# Nanobody substitutions against Bacteroides fragilis BF0706

The target was the UPF0102 protein BF0706 from Bacteroides fragilis.

Target sequence: MAEHNLLGKAGEDAAVDYLERHDYVIRHRNWRKGHFELDIVAAKNGELIIVEVKTRSDTDFALPQDAVTPQKIRRTVIAADTYIKLFQIDEPVRFDIITVIGKTGNFRIEHIKEAFYPPLF

Starting nanobody, numbered sequentially along the chain: QVQLVESGGGSVQAGGSLRLSCAASGYTSGIYSMGWFRQAPGKEREGVAALDKKFGNTYYADSVKGRFTVSLDNAKNTVYLQMNSLKPEDTALYYCAAAEPSGRYRGLGIQKIYWGQGTQVTVSA

Computed backbone of the complex, before any changes:
Amino acid sequence: MAEHNLLGKAGEDAAVDYLERHDYVIRHRNWRKGHFELDIVAAKNGELIIVEVKTRSDTDFALPQDAVTPQKIRRTVIAADTYIKLFQIDEPVRFDIITVIGKTGNFRIEHIKEAFYPPLF
Amino acid sequence: QVQLVESGGGSVQAGGSLRLSCAASGYTSGIYSMGWFRQAPGKEREGVAALDKKFGNTYYADSVKGRFTVSLDNAKNTVYLQMNSLKPEDTALYYCAAAEPSGRYRGLGIQKIYWGQGTQVTVSA
Repeated sequence: MAEHNLLGKAGEDAAVDYLERHDYVIRHRNWRKGHFELDIVAAKNGELIIVEVKTRSDTDFALPQDAVTPQKIRRTVIAADTYIKLFQIDEPVRFDIITVIGKTGNFRIEHIKEAFYPPLF
Repeated sequence: QVQLVESGGGSVQAGGSLRLSCAASGYTSGIYSMGWFRQAPGKEREGVAALDKKFGNTYYADSVKGRFTVSLDNAKNTVYLQMNSLKPEDTALYYCAAAEPSGRYRGLGIQKIYWGQGTQVTVSA
């Protein structure tokens, strides 16, 4: 069985728990439409927050900047635009990254608020 | 309010090089991205190259990858476009663009973009 899939699912659960403990309201998890996906869609203080979750083990040497490649940003922004139109969202939209580090049962959370903006093109 | 002033346009033969500059002035502290667009007669304006200040990511149109390089001098709030191996199809009016967050983000259209007046680039065969 793909252990990375189980770690990723556990990491997303940890991110949701973190967000709820910090007074975010979860609107959707793993939202999909066609080939568009959003990990977590949350709301707080009149903002819609699109959260990308990255889970890594303590043995990964991923740099923080690796979580925000141009291609990933574009896909996320397009998916968010699709979501916004479908659900007729009129609130401002913010893009965050949560990095979940470690193993199931022993996660550390790093939350980067306003982690990126829509690209010029 | 932000003002953008382009320079460096001109005429060059195919295979040549040009370097465009765009200086930003005014309230520039909110600018998170700067870049270049172009528009040839009868075509839609298209993105050419841009960079994101927060993570340093650069973005290029497929047609210019490997030939054009975008860079930023933060101290001067000036973005550059180094254009090498120019082709006649690169002929266009080149616009500098800068983006800042608006008071709201709503899909791809929720940002405030400032535009320069454009500088002409003409590449002869």

All structures and binding changes described here were computer predictions, not laboratory measurements.

## Lys54Ser, Pro101Phe and Gln111Ile

With Lys54Ser in CDR2 and Pro101Phe and Gln111Ile in CDR3, predicted binding was essentially unchanged. Pro101 had only grazed the target's Tyr117, whereas phenylalanine reached its Val93, Phe95, Tyr117 and Pro118. However, Ser54 and Ile111 gave up hydrogen bonds to the target backbone at Glu114 and Pro118, respectively. Nonpolar gains may have offset polar losses. The starting design remained the current lead.

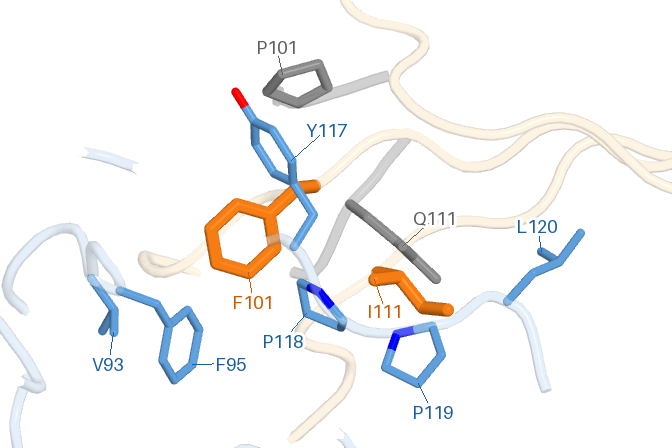
Pro101Phe and Gln111Ile near the target's Phe95, Tyr117 and Pro118, with old side chains gray, new ones orange and target residues blue. Dashes in these pictures mark polar contacts in a single prediction; the text follows the consensus of the predictions, so the two can differ.

## Ala50Leu and Ile113Phe

The candidate carrying Ala50Leu in CDR2 and Ile113Phe in CDR3 came out behind in the prediction and was dropped. Both larger side chains kept their partners: the target's Leu120 and Phe121 for position 50, and Leu120 for position 113. The binder's Ser33 lost Leu120, and its Tyr32 lost a hydrogen bond to the target's Pro118 backbone. Crowding around Leu120 was possible, though neither substitution was tested alone.

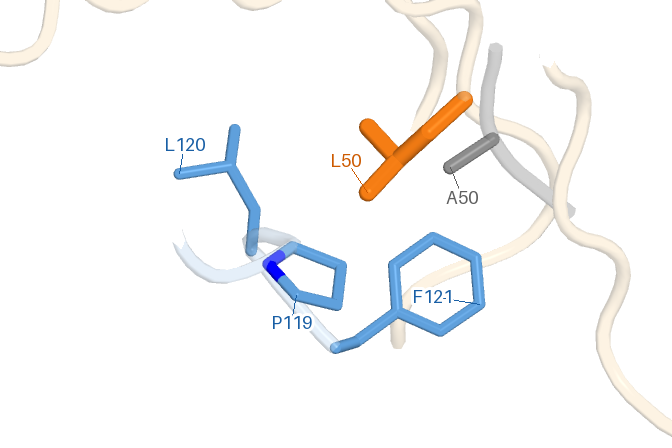
Ala50Leu beside the target's Pro119, Leu120 and Phe121.

## Tyr32Leu and Gly35Val

Two CDR1 substitutions, Tyr32Leu and Gly35Val, sharply reduced predicted binding and were discarded. The candidate could not be placed reliably on the target. Previously, Tyr32 had rested against the target's Tyr117 and hydrogen-bonded to its Pro118 backbone, while Gly35 had lain just within reach of its Leu120. A branched valine may not have fitted where glycine had no side chain.

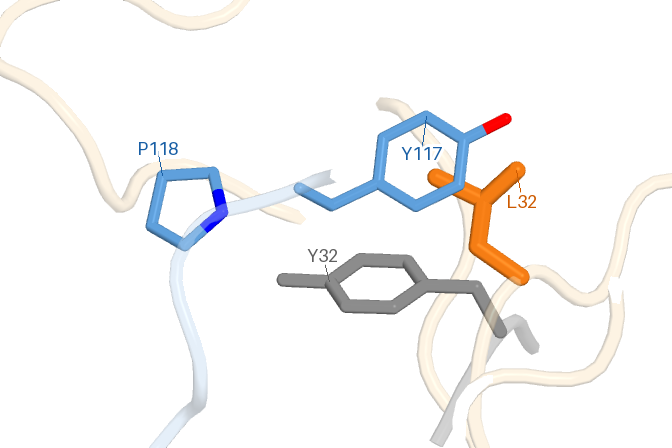
Tyr32Leu with the target's Tyr117 and Pro118.

## Tyr32Leu and Ala50Tyr

Pairing Tyr32Leu with Ala50Tyr left predicted binding about the same, so the current lead stood. Leu32 kept contact with the target's Tyr117 but lost the hydrogen bond to Pro118. Tyr50 retained the target's Leu120 and Phe121, added Pro119 and hydrogen-bonded to the Leu120 backbone. Leucine at 32 was tolerated here, which cast suspicion on Gly35Val in the previous candidate. Position 50 could also evidently accommodate a large ring.

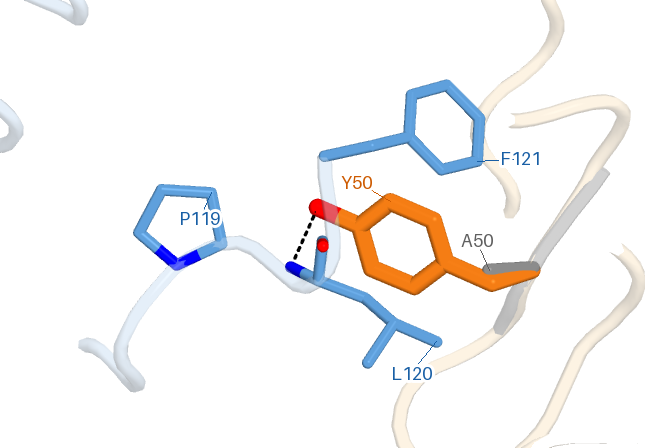
Ala50Tyr near the target's Pro119, Leu120 and Phe121, with the old binder superimposed on the new pose.

## Ser33Phe, Lys54His, Ala99Val and Pro101Ile

Together, Ser33Phe, Lys54His, Ala99Val and Pro101Ile were predicted to bind far more weakly and were not kept. No dependable binding arrangement emerged. The small Ser33 in CDR1 and Ala99 in CDR3 had both touched the target's Leu120, so enlarging them may have squeezed it out. The changes to Lys54, which had bonded to the target's Glu114 backbone, and to the peripheral Pro101 could also have contributed.

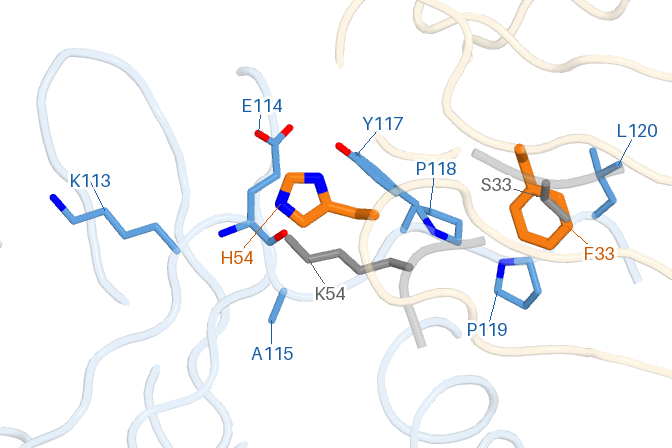
Lys54His and Ser33Phe along the target stretch from Lys113 to Leu120.

## Tyr32Thr, Lys54Arg and Pro101Met

The combination of Tyr32Thr, Lys54Arg and Pro101Met came out ahead in the prediction and became the current lead. Arginine, which can donate hydrogen bonds in several directions, engaged the target backbone at Lys113 as well as Glu114. Thr32 kept the target's Tyr117 without the bond to Pro118, and Met101 still only brushed Tyr117.

The nanobody also shifted, bringing its Phe55, Asn57 and Leu108 against the target's Ile112, Ile73 and Ile84, respectively. This broader hydrophobic contact may have helped, but no single substitution could be credited.

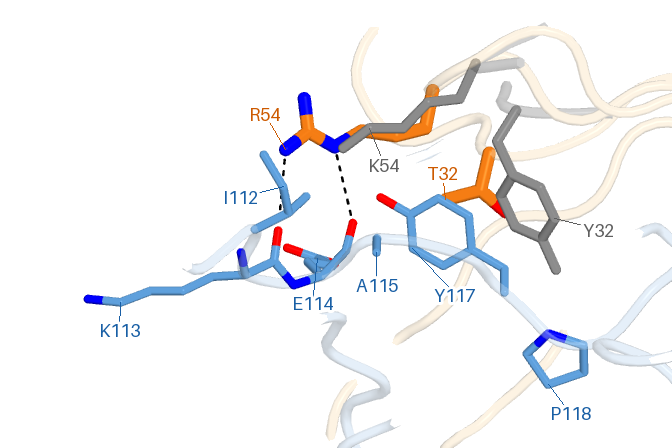
Lys54Arg and Tyr32Thr near the target's Lys113, Glu114, Tyr117 and Pro118.

## Phe55Ser, Thr58Tyr and Gly107Ala

Predicted binding was reduced by Phe55Ser and Thr58Tyr in CDR2 with Gly107Ala in CDR3, and none was carried forward. Phe55 had covered the target's Gln65, Ile112 and Ala115, a largely nonpolar patch that small, polar serine hardly reached. Tyr58, like threonine, only skimmed the target's Pro70. Ala107 lost glycine's light contacts, and the binder's neighboring Leu108 left the target's Ile84. Lost hydrophobic packing in both loops was a plausible cause.

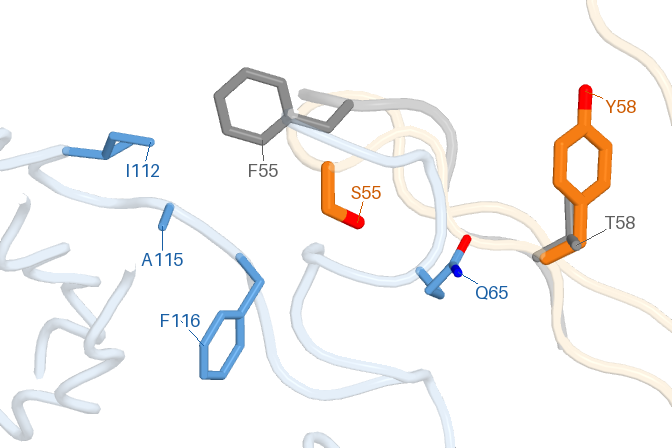
Phe55Ser and Thr58Tyr with the target's Gln65, Ile112, Ala115 and Phe116.

## Arg54Lys, Phe55Leu, Asn57Phe and Ala97Tyr

A candidate with Arg54Lys, Phe55Leu, Asn57Phe and Ala97Tyr was predicted to bind more tightly and took over as the current lead. Asn57 had packed only against the target's Ile73, while phenylalanine spanned Gln65, Val68, Ile73 and Phe116, a mostly hydrophobic surface suited to a ring. In CDR3, Tyr97 made firm contact with the target's Leu120, which alanine had scarcely reached.

Leu55 retained the target's Ile112 and Ala115, and Lys54 preserved arginine's backbone hydrogen bonds. The binder's Asp52 gained a hydrogen bond to the target's Tyr117 backbone, and its Arg104 a salt bridge to the target's Glu47. The individual contributions could not be separated.

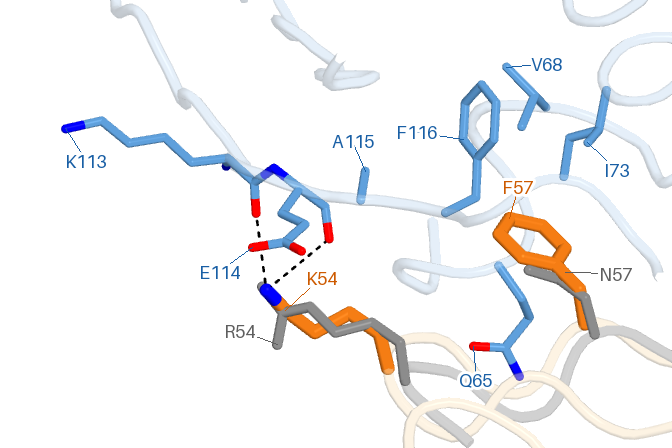
Arg54Lys and Asn57Phe with the target's Val68, Ile73, Lys113, Glu114 and Phe116.

## Thr32Asn, Tyr59Arg and Arg106Leu

Thr32Asn, Tyr59Arg and Arg106Leu put the next candidate far behind in the prediction, and it was set aside. In CDR2, Tyr59 had lain against the target's Pro70 and Pro119. Arginine moved to the target's Phe121 and Arg74, placing like charges together. In CDR3, Leu106 still touched the target's Asp90 but could not form arginine's salt bridge. Asn32 kept the target's Tyr117. Poorer charge matching and lost proline packing probably both mattered.

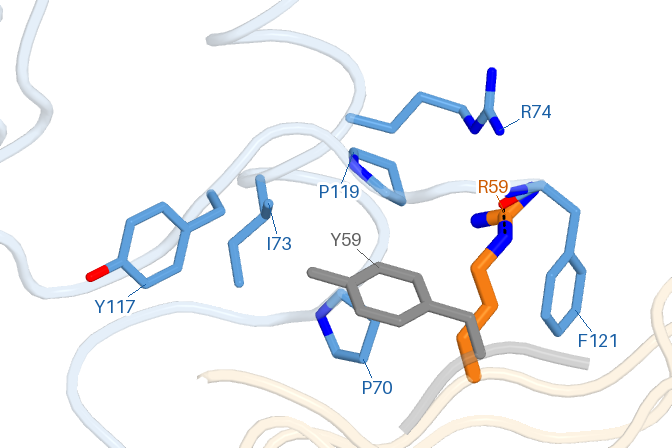
Tyr59Arg among the target's Pro70, Arg74, Pro119 and Phe121.

## Asp52Tyr, Tyr59Trp and Met101Val

Predicted binding fell steeply with Asp52Tyr, Tyr59Trp and Met101Val, leaving the current lead in place. In CDR2, Tyr52 traded the hydrogen bond to the target's Tyr117 backbone for contact with Pro119. Trp59 left the target's prolines for Phe121, suggesting that an aromatic ring alone did not reproduce tyrosine's fit. Val101 touched the target's Tyr117, as methionine had in the current lead.

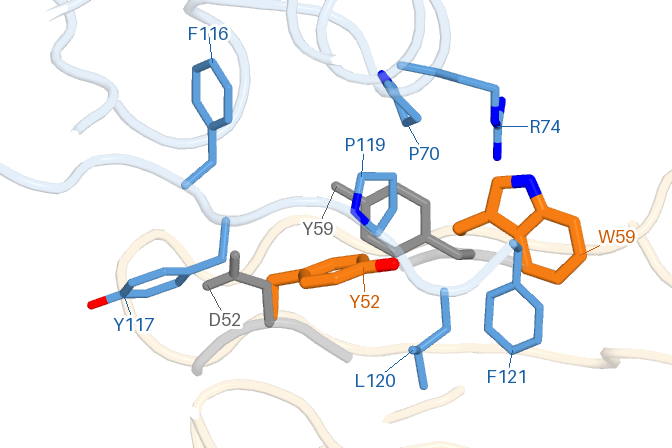
Tyr59Trp and Asp52Tyr near the target's Pro70, Tyr117, Pro119 and Phe121.

## Tyr59Gly and Arg106Tyr

The pair Tyr59Gly and Arg106Tyr was predicted to bind much more weakly and was rejected. Glycine left no side chain to cover the target's Pro70 and Pro119. Uncharged Tyr106 lost the salt bridge to the target's Asp90 and made only glancing contact with its Ile84 and Glu91. The bridge from the binder's Arg104 to the target's Glu47 also disappeared, so both loops seemed less well anchored.

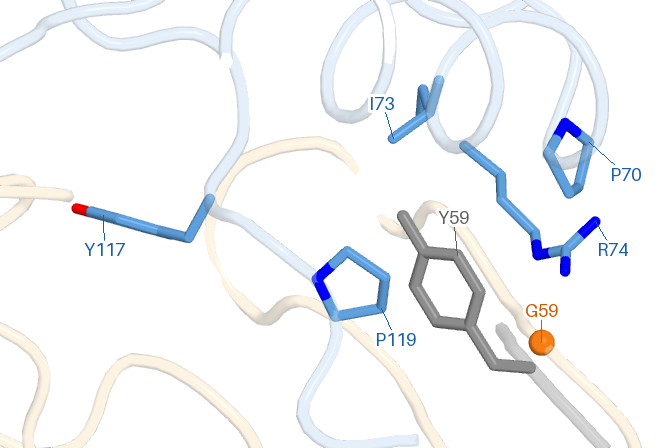
Tyr59Gly with the target's Pro70, Ile73, Arg74 and Pro119.

## Asp52Arg and Tyr97Phe

With Asp52Arg and Tyr97Phe, predicted binding was greatly reduced, and neither was retained. The prediction gave no trustworthy complex. Position 97 lost only a hydroxyl from the ring that had met the target's Leu120. At 52, a long, positive side chain replaced the short acid that had bonded to the target's Tyr117 backbone. That more drastic change was the likelier cause, though it was not isolated.

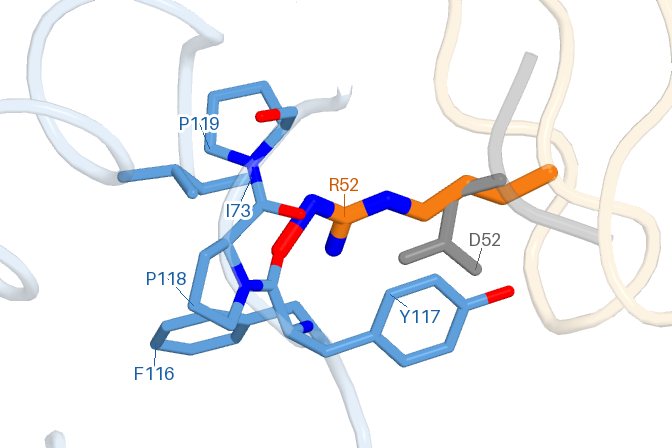
Asp52Arg near the target's Phe116, Tyr117 and Pro119.

## Tyr59Pro and Arg104Lys

Tyr59Pro with Arg104Lys fell well behind in the prediction and went no further. Pro59 touched the target's Phe121 instead of Pro70 and Pro119, and may have strained the binder's backbone. In CDR3, Lys104 kept the salt bridge to the target's Glu47 but lost arginine's bridge to Glu114 and its hydrogen bond to the Val93 backbone. Preserving the charge had not preserved the polar network.

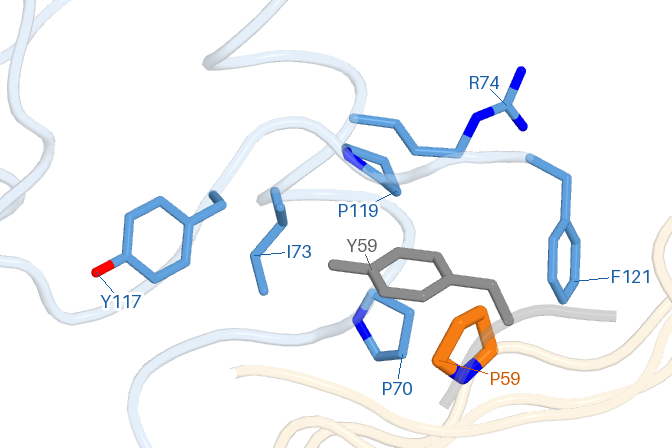
Tyr59Pro among the target's Pro70, Arg74, Pro119 and Phe121.

## Tyr97Ala and Leu108Ile

The CDR3 substitutions Tyr97Ala and Leu108Ile lowered predicted binding, and the current lead held. Ile108 kept leucine's contacts with the target's Asp81, Ile84, Val93 and Phe95 and added Ala80 and Pro118. Ala97, however, fell almost out of reach of the target's Leu120, and the binder's Asp52 and Lys54 lost hydrogen bonds to the target's Tyr117 and Lys113. These losses apparently outweighed the extra packing.

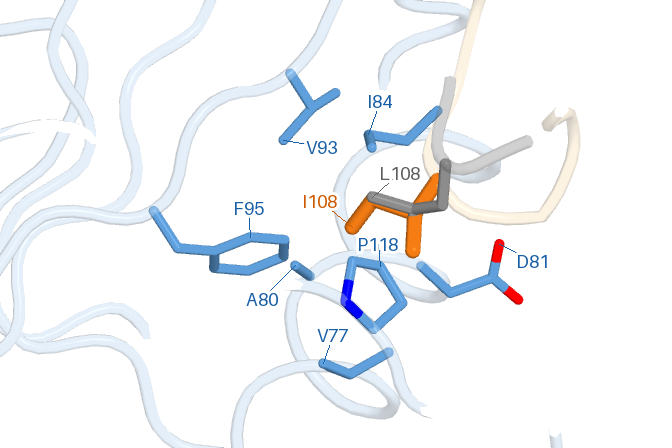
Leu108Ile against the target's Asp81, Ile84, Val93 and Phe95.

## Lys54Arg and Tyr105Glu

Predicted binding was improved by Lys54Arg with Tyr105Glu, and both entered the current lead. Arg54 matched lysine's hydrogen bonds to the target's Lys113 and Glu114 backbone and its packing against Ala115. In CDR3, Glu105 stayed as peripheral as tyrosine, only brushing the target's Asp90 and Pro92. The binder's Asp52 gained contact with the target's Phe116, but the contacts did little to explain the improvement.

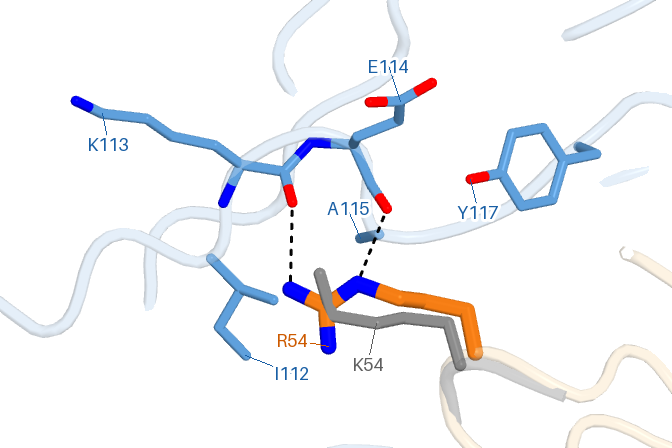
Lys54Arg beside the target's Lys113, Glu114 and Ala115.

## The resulting design

That candidate was the best overall, with a confidently modelled interface and predicted binding far ahead of the start. It carried Tyr32Thr, Lys54Arg, Phe55Leu, Asn57Phe, Ala97Tyr, Pro101Met and Tyr105Glu.

Final sequence: QVQLVESGGGSVQAGGSLRLSCAASGYTSGITSMGWFRQAPGKEREGVAALDKRLGFTYYADSVKGRFTVSLDNAKNTVYLQMNSLKPEDTALYYCYAAEMSGRERGLGIQKIYWGQGTQVTVSA

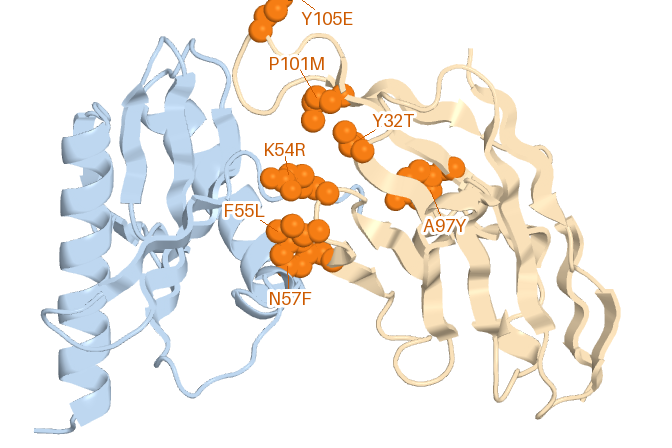
The final complex, with the target pale blue, the binder pale orange and side chains that differ from the start as orange spheres.

## What the predictions favored

The predictions favored hydrophobic cover for the target's C-terminal stretch and nearby patches. The binder's framework Phe37, with Ala50, Tyr97 and Ile113, surrounded the target's Leu120 and Phe121. In CDR2, they favored a nonpolar residue at 55 against the target's Ile112 and Ala115, phenylalanine at 57 over Val68, Ile73 and Phe116, and tyrosine at 59 against Pro70 and Pro119. In CDR3, aliphatic Leu108 covered the target's Ile84, Val93 and Phe95.

The favored polar residues on the binder were Asp52, arginine or lysine at 54, and Gln111, all bonding to the target backbone between Lys113 and Pro118. Its Arg104 and Arg106 paired with the target's Glu47 and Asp90, and Gly107 bonded backbone to backbone with the target's Glu91 and Val93.

Changes to avoid, all inferred from combined substitutions, included replacing the binder's Tyr59, Asp52 or CDR3 arginines, putting serine at 55 and enlarging the small residues at 33, 35, 99 or 107. Every candidate that altered Tyr59 or Asp52 came out far behind in the prediction.